# Side-chain substitutions at an antibody interface with flavin reductase

The target is a flavin reductase from Micromonosporaceae, and the sequence used may represent one domain of it. The site is largely helical, with a hydrophobic patch beside a group of charged side chains. The binder is an antibody Fv, made of heavy and light variable domains.

Target sequence: MRREVPAMTGIADRVEHGPARPSWDCSSCGRAWPCDPAREQLAREHGRVDLAIVMWDHLEEAARDMPQAPASELFDRFLRWTD

Starting Fv: VH: QVQLQQSDAELVKPGASVKISCKASGYTFTDYFMHWAKQKPEQGLEWIGYIDPDDGDTKYNEKFKGKATLTADKSSSTAYMQLNSLTSEDSAVYFCKRGALIHWGQGTTLTVSS VL: DIQMTQSPASLSVSVGETVTITCRASENIVKMLAWYQQKQGKSPQLLVYAADKLMDGVPSRFSGSGSGTQYSLKINSLQSEDFGSYYCQHNSGPVKTFGGGTRLEIK

Folding the sequences together gives this model.
């Protein structure tokens, strides 16, 4: 007997592009977070200034998790795209 | 609406300890570091440290190691700072702050008086 | 730890004047610098983040600039509500040092 999988809860509607810690790779696609889908979702959820503030707080967490990453690379990765 | 409500002003004697609270609301408590700062009257701000409420990890300004201890209680969404071995130099206003940039508590005045 | 040198420590000026407050970092902080305004008896309020980006609601007479180790806050055509204390803070290293502050007073 096959298990029923509702179309709305099945394959695609649960894909979330969040960071895996401590690597900060995307947990769904494996690219460096924030990946393109994550950036699109974050931009939909926040106004421009609020987005920058949220991403600054993520940068703070990432800097703790990745202490060898240069500050300039983290700035580019987390903040520059929010302009 | 993000709100940080700090505990009331304290008047204490030298040598005592005090525990200042910062209750968070309007956001997910474990998503942001909680920072603490000290401001003596007519003086500037000093950063004390932060705690990650998700796992309890802390980072301190070396000046405050041994003086301040930061903790967090996930179940009550409350961050705490304990100050030990109080002297008159600890008399100040203490602030909590959510994250790196915005949302400060109202401040807690500590007066250490003999 | 990264040291922040803020100047001037105090400044007495009249409404309508233009002022510049500076912060110098002991090493490159990659524009990871914030400017705060604090009125007496109140919590600090963020004015500028990422060295040169204004918070919503901050008047355009405020502007931030700088890169590397040298940063400035400029206030054009001062208004009476602009008097108070100003602080820079970096967020580039593990210890988040404030500048020493600038008290801006009416002349």
């Amino acid at each position: 007997m096959r298990r029923e999988v509702p179309a709305m809860t099945g394959i695609a509607d649960r894909v979330e592009h969040g960071p895996a810690r401590p690597s900060w790779d995307c947990s769904s696609c494996g690219r460096a977070w924030p990946c393109d889908p994550a950036r699109e979702q974050l931009a939909r959820e926040h106004g421009r200034v609020d987005l920058a503030i949220v991403m600054w707080d993520h940068l703070e967490e990432a800097a703790r998790d990745m202490p060898q990453a240069p500050a300039s690379e983290l700035f580019d990765r987390f903040l520059r795209w929010t302009d | 609406q993000v709100q940080l409500q700090q505990s009331d002003a304290e008047l204490v004697k030298p040598g005592a300890s005090v525990k200042i609270s910062c209750k968070a609301s309007g956001y997910t408590f474990t998503d942001y570091f909680m920072h603490w700062a000290k401001q003596k009257p007519e003086q500037g701000l000093e950063w004390i440290g932060y705690i990650d409420p998700d796992d309890g990890d802390t980072k301190y300004n070396e000046k405050f190691k041994g003086k301040a201890t930061l903790t967090a209680d996930k179940s009550s969404s409350t961050a705490y700072m304990q100050l030990n071995s109080l002297t008159s130099e600890d008399s100040a206003v203490y602030f909590c702050k959510r994250g790196a940039l915005i949302h400060w508590g109202q401040g807690t005045t500590l007066t250490v008086s003999s | 730890d990264i040291q922040m040198t803020q100047s001037p420590a105090s400044l007495s000026v009249s409404v309508g004047e233009t002022v510049t407050i500076t912060c110098r970092a002991s090493e490159n902080i990659v524009k990871m610098l914030a400017w705060y305004q604090q009125k007496q008896g109140k919590s600090p309020q963020l004015l500028v983040y990422a060295a040169d980006k204004l918070m919503d609601g901050v008047p355009s007479r405020f502007s931030g600039s700088g890169s590397g180790t040298q940063y400035s806050l400029k206030i054009n055509s001062l208004q009476s509500e602009d008097f108070g204390s100003y602080y820079c803070q970096h967020n580039s290293g593990p210890v988040k040092t404030f500048g020493g502050g600038t008290r801006l007073e009416i002349k």

All structures are predicted, and the binding outcomes are computed from them, not measured. Residues are numbered sequentially along each chain, without an antibody numbering scheme.

In the starting model, CDR-H3 and the light chain cover hydrophobic target residues, including V49, I53, W56 and F75. CDR-H1 and CDR-H2 face target D57, E60, E61 and R64. Each design is made from and compared with the current lead, initially the starting Fv.

## The charged face and the CDR-L1 edge

The substitution set heavy Y32S/light K96R is predicted to outperform the starting Fv. Heavy Y32 rests against target D57, whereas serine forms a hydrogen bond with it, although the backbone of heavy A100 loses its own bond to that aspartate. Light K96 only grazes target E60, while arginine forms a salt bridge. Both new residues suit acidic partners, but their contributions cannot be separated. The pair is carried forward.

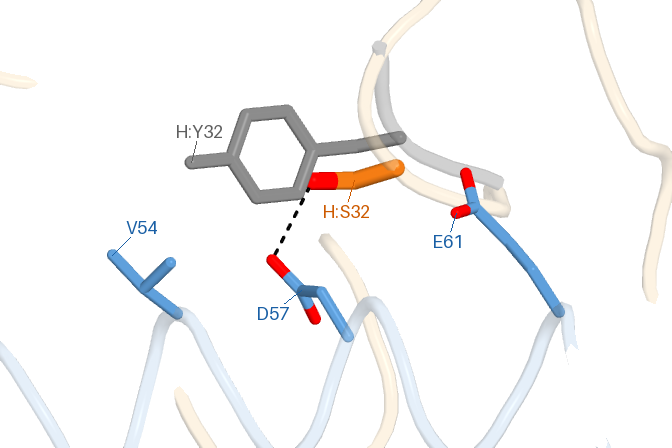
Heavy Y32S beside target V54, D57 and E61, with the old side chain in gray, the new one in orange and target residues in blue. In every panel, a dashed line is a polar contact in that particular model; the description keeps to bonds found in a majority of the models.

Heavy S32G amounts to a neutral change in predicted binding. The serine hydrogen bond to target D57 disappears, but the glycine backbone bonds to target E61 and heavy A100 regains its bond to target D57. These exchanges may offset one another. The current lead keeps serine.

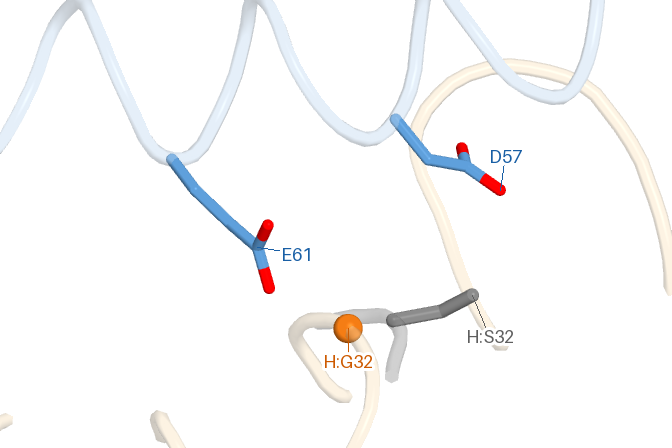
Heavy S32G near target D57 and E61.

The light V30Q variant looks, in the prediction, like a far worse binder than the current lead. Valine in CDR-L1 lies against target A71 and S72, and the variant yields no reliable binding pose. A longer, polar side chain may fit poorly here, though there are no new contacts to confirm this. Valine stays.

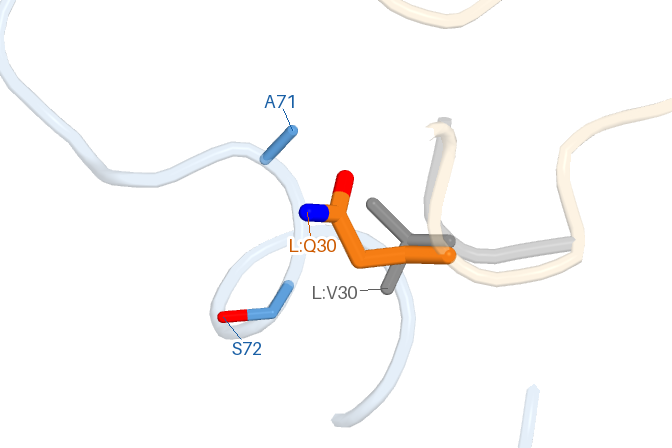
Light V30Q with target A71 and S72.

The complex with the heavy D57W variant is predicted to be tighter than that with the current lead. This CDR-H2 position exchanges a salt bridge to target R64 for packing against it, and heavy D52 stops packing on that arginine. An indole offers arginine a broad, electron-rich surface, which may be worth more than another acid alongside heavy D52 and D55. This design becomes the current lead.

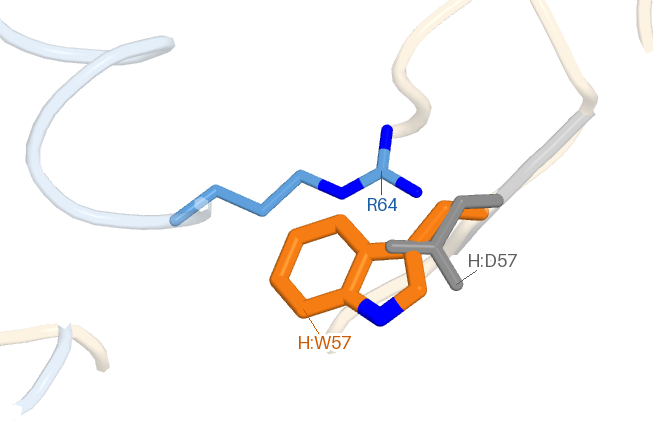
Heavy D57W beside target R64.

## The central helix around target W56 and E60

Heavy I102V is predicted to match the current lead. Either side chain in this CDR-H3 position contacts target I53, and with valine present, heavy L101 also reaches it. The neighbor may make up for the slightly smaller residue. Isoleucine is retained.

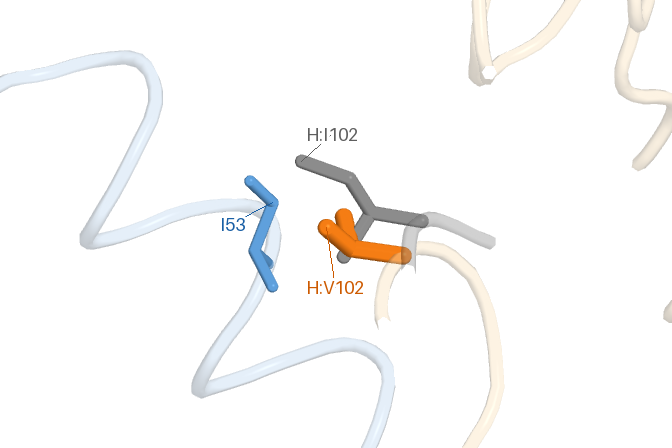
Heavy I102V next to target I53.

For light N91L, the computed result is a neutral change. Asparagine and leucine in CDR-L3 both sit against target W56, suggesting that their similar size matters more than their different polarity. The substitution is not adopted.

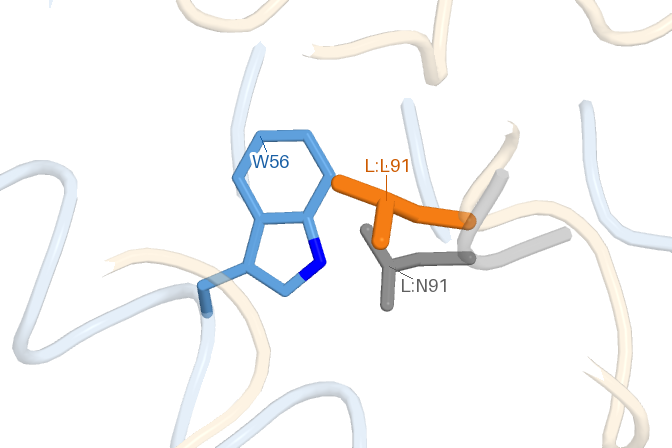
Light N91L next to target W56.

The heavy F33W variant is modelled as a worse binder than the current lead. Phenylalanine in CDR-H1 spans target E60, E61 and R64, whose side chains offer nonpolar stems beneath their charged tips. Tryptophan keeps target E60 and R64 but loses E61, so the larger ring seems to fit less well. Phenylalanine stays.

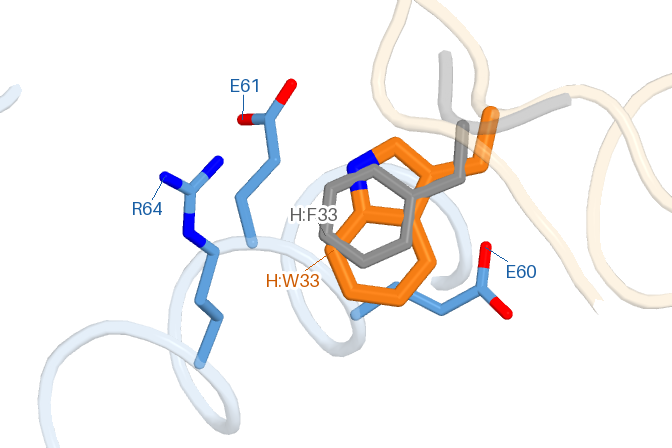
Heavy F33W among target E60, E61 and R64.

The heavy G99K/L101I variant is expected to bind far less tightly than the current lead. Lysine, like glycine, only brushes target D57 and E60, forming no salt bridge. Isoleucine keeps the leucine's contact with target W56 and adds target I53, and light V30 gains target F75. However, heavy A100 and light A50 both lose their packing on target W56. Disruption around that tryptophan may explain the result, but neither substitution can be blamed alone, and neither is kept.

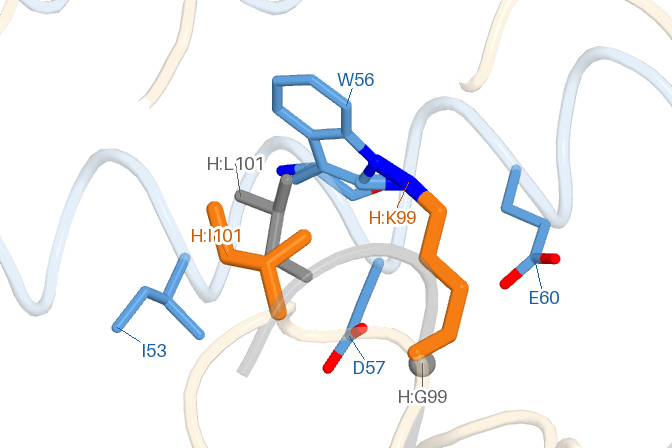
Heavy G99K/L101I with target I53, W56, D57 and E60.

## The light-chain flank and the heavy-chain loops

The substitution set light Y49N/R96N underperforms the current lead by a wide computed margin. In the lead, light Y49, a framework residue, covers target V49 and A52, while light R96 pairs with target E60. The variant cannot be placed confidently on the target. Removing the aromatic ring, the positive charge or both could be responsible, and the design is dropped.

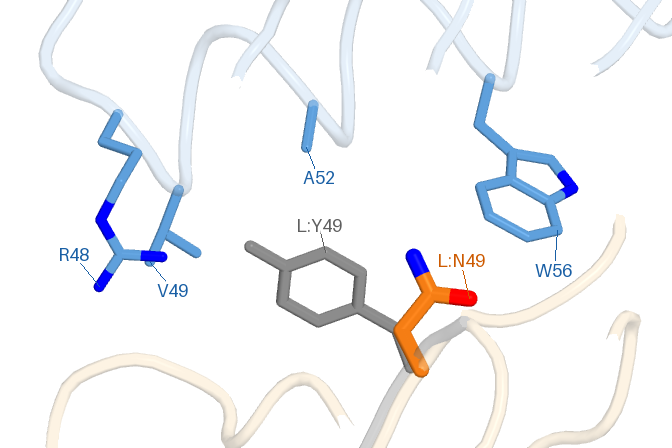
Light Y49N, with the variant laid onto the earlier design's pose, near target R48, V49, A52 and W56.

Heavy F33L is a large predicted setback. Of the phenylalanine's packing partners, target E60, E61 and R64, leucine retains only E60, though its backbone bonds to E61. Heavy S32 also loses its hydrogen bond to target D57, while heavy L101 gains contact with target I53. Taken with the tryptophan result, this suggests that the shape of the phenyl ring matters beyond hydrophobicity. The lead is unchanged.

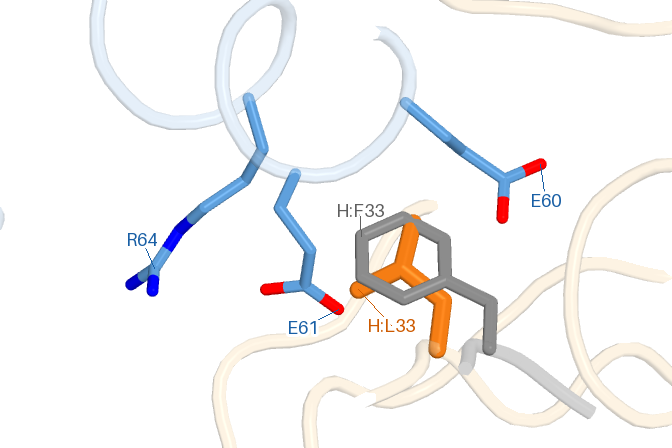
Heavy F33L facing target E60, E61 and R64.

The heavy R98K variant looks like neither a better nor a worse binder than the current lead in the models. Both residues form a salt bridge from CDR-H3 to target D57, and the variant adds a backbone hydrogen bond from heavy A100 to the same aspartate. Either positive side chain appears adequate, and arginine remains.

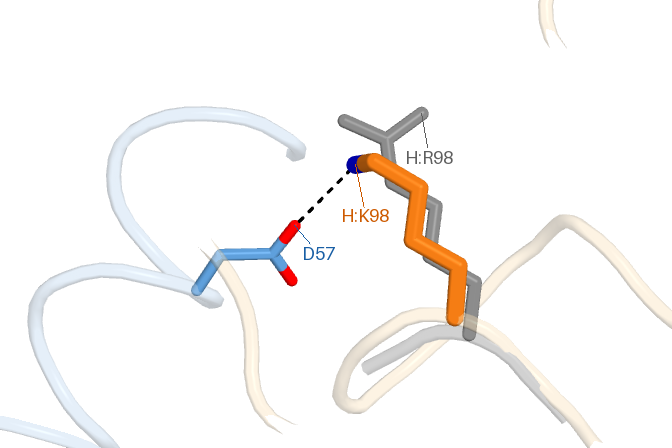
Heavy R98K beside target D57.

The complex with heavy G99R is predicted to be far weaker than that with the current lead. Where glycine scarcely meets target D57 and E60, arginine packs against target I53 and D57 and forms a salt bridge with the latter. Heavy L101 also gains target I53, but heavy A100 loses target W56, as it does in the design containing heavy G99K. A long side chain here may disturb the loop's fit at a cost that new contacts cannot repay. Glycine is kept.

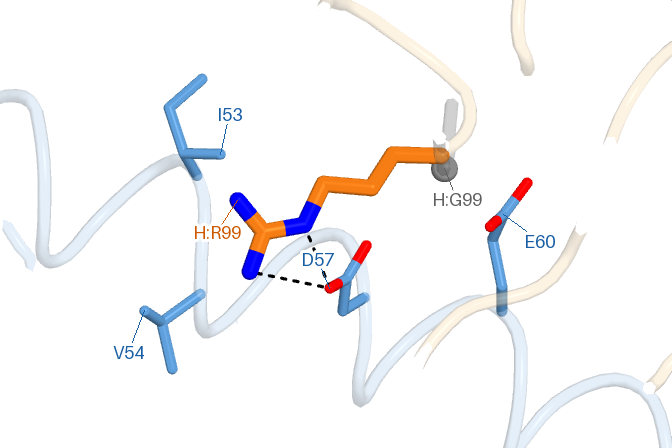
Heavy G99R with target I53, V54, D57 and E60.

The substitution set heavy W57T/light Y49Q is predicted to fall far below the current lead. It removes the indole that lies against target R64 and the ring that covers target V49 and A52. No dependable pose emerges, so contacts cannot show which change matters more. Neither is carried forward.

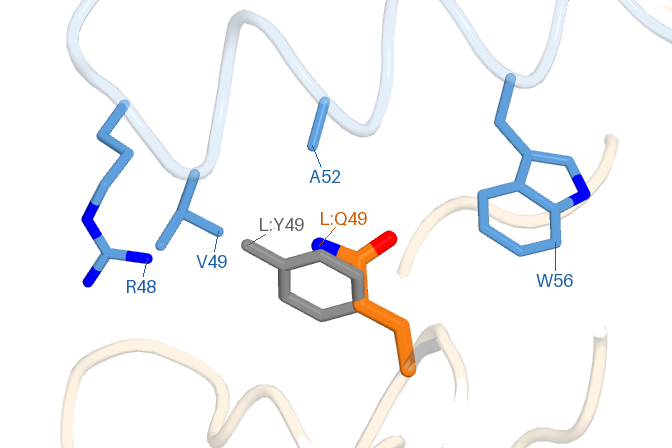
Light Y49Q, with the variant superposed on the earlier design's pose, near target R48, V49, A52 and W56.

Heavy F33N/Y50N is a setback in computed binding. Packing of heavy F33 across target E60, E61 and R64 shrinks to a marginal contact with E60, while heavy position 50 only skims that glutamate before and after. Loss of the phenyl ring is a plausible cause, though it is not isolated here. The contacts do not explain why the penalty is milder than for heavy F33L. The lead stands.

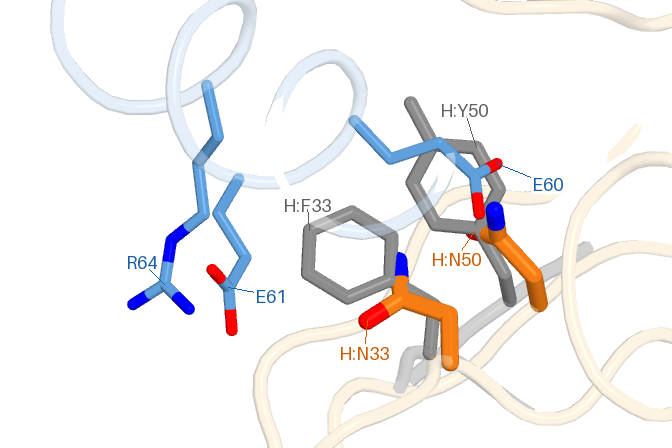
Heavy F33N/Y50N near target E60, E61 and R64.

## The rim of the site

The heavy D54K variant is modelled as a better binder than the current lead. Aspartate in this CDR-H2 position has no consistent target contact, whereas lysine forms a salt bridge with target E61. Lysine also approaches the like charge of target R21, but the attraction apparently outweighs that repulsion. This design becomes the current lead.

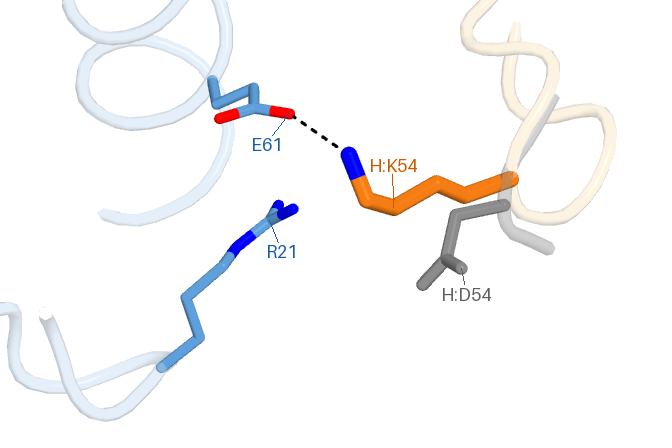
Heavy D54K with target R21 and E61.

The light Y49K variant is expected to bind far less tightly than the current lead. In the lead, tyrosine hydrogen-bonds to target R48 and rests on target V49 and A52. Lysine keeps only the alanine contact and brings a positive charge near target R48. Light L54 also loses its backbone bond to that arginine, and light A50 loses target W56. Repulsion may contribute, but loss of the tyrosine is what this design shares with those carrying asparagine or glutamine here. Tyrosine is retained.

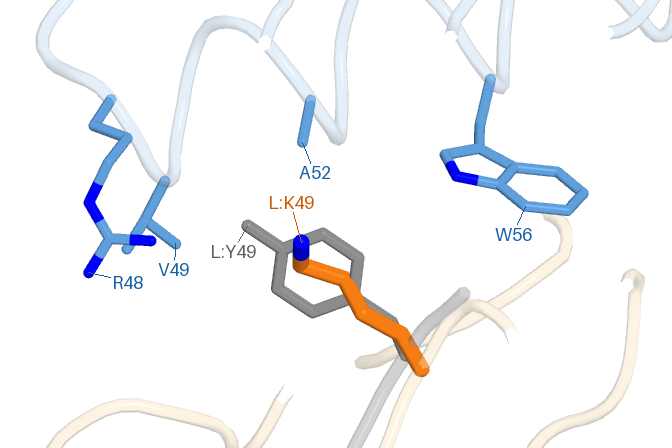
Light Y49K among target R48, V49, A52 and W56.

## The complete interface

The best design combines heavy Y32S/D54K/D57W with light K96R. It is predicted to bind far better than the starting Fv, and its interface is modelled with confidence.

Final Fv: VH: QVQLQQSDAELVKPGASVKISCKASGYTFTDSFMHWAKQKPEQGLEWIGYIDPKDGWTKYNEKFKGKATLTADKSSSTAYMQLNSLTSEDSAVYFCKRGALIHWGQGTTLTVSS VL: DIQMTQSPASLSVSVGETVTITCRASENIVKMLAWYQQKQGKSPQLLVYAADKLMDGVPSRFSGSGSGTQYSLKINSLQSEDFGSYYCQHNSGPVRTFGGGTRLEIK

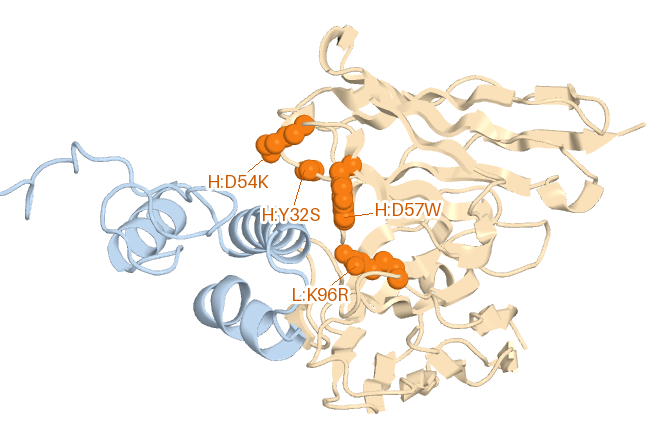
The whole final complex, with the target in pale blue, the binder in pale orange and side chains that differ from the start as orange spheres.

On the charged face, the predictions favor positive or hydrogen-bonding partners for the target's acids. Heavy S32 and R98 meet target D57, heavy H35 and light R96 meet target E60, and heavy K54 meets target E61. Heavy S32 and light R96 are supported as a gain only jointly. Around target R64, the favored arrangement is tryptophan at heavy 57 alongside the acidic heavy D52 and D55. Phenylalanine is the best residue tried at heavy 33.

On the hydrophobic patch, the predictions favor keeping target W56 enclosed by heavy A100 and L101 and light M32, A50 and N91. They also favor tyrosine at light 49, valine at light 30 and glycine at heavy 99. Heavy S32G, R98K and I102V and light N91L are each tolerated without predicted gain. The changes to avoid are long side chains at heavy 99, glutamine at light 30, and replacement of the rings at heavy 33 or light 49.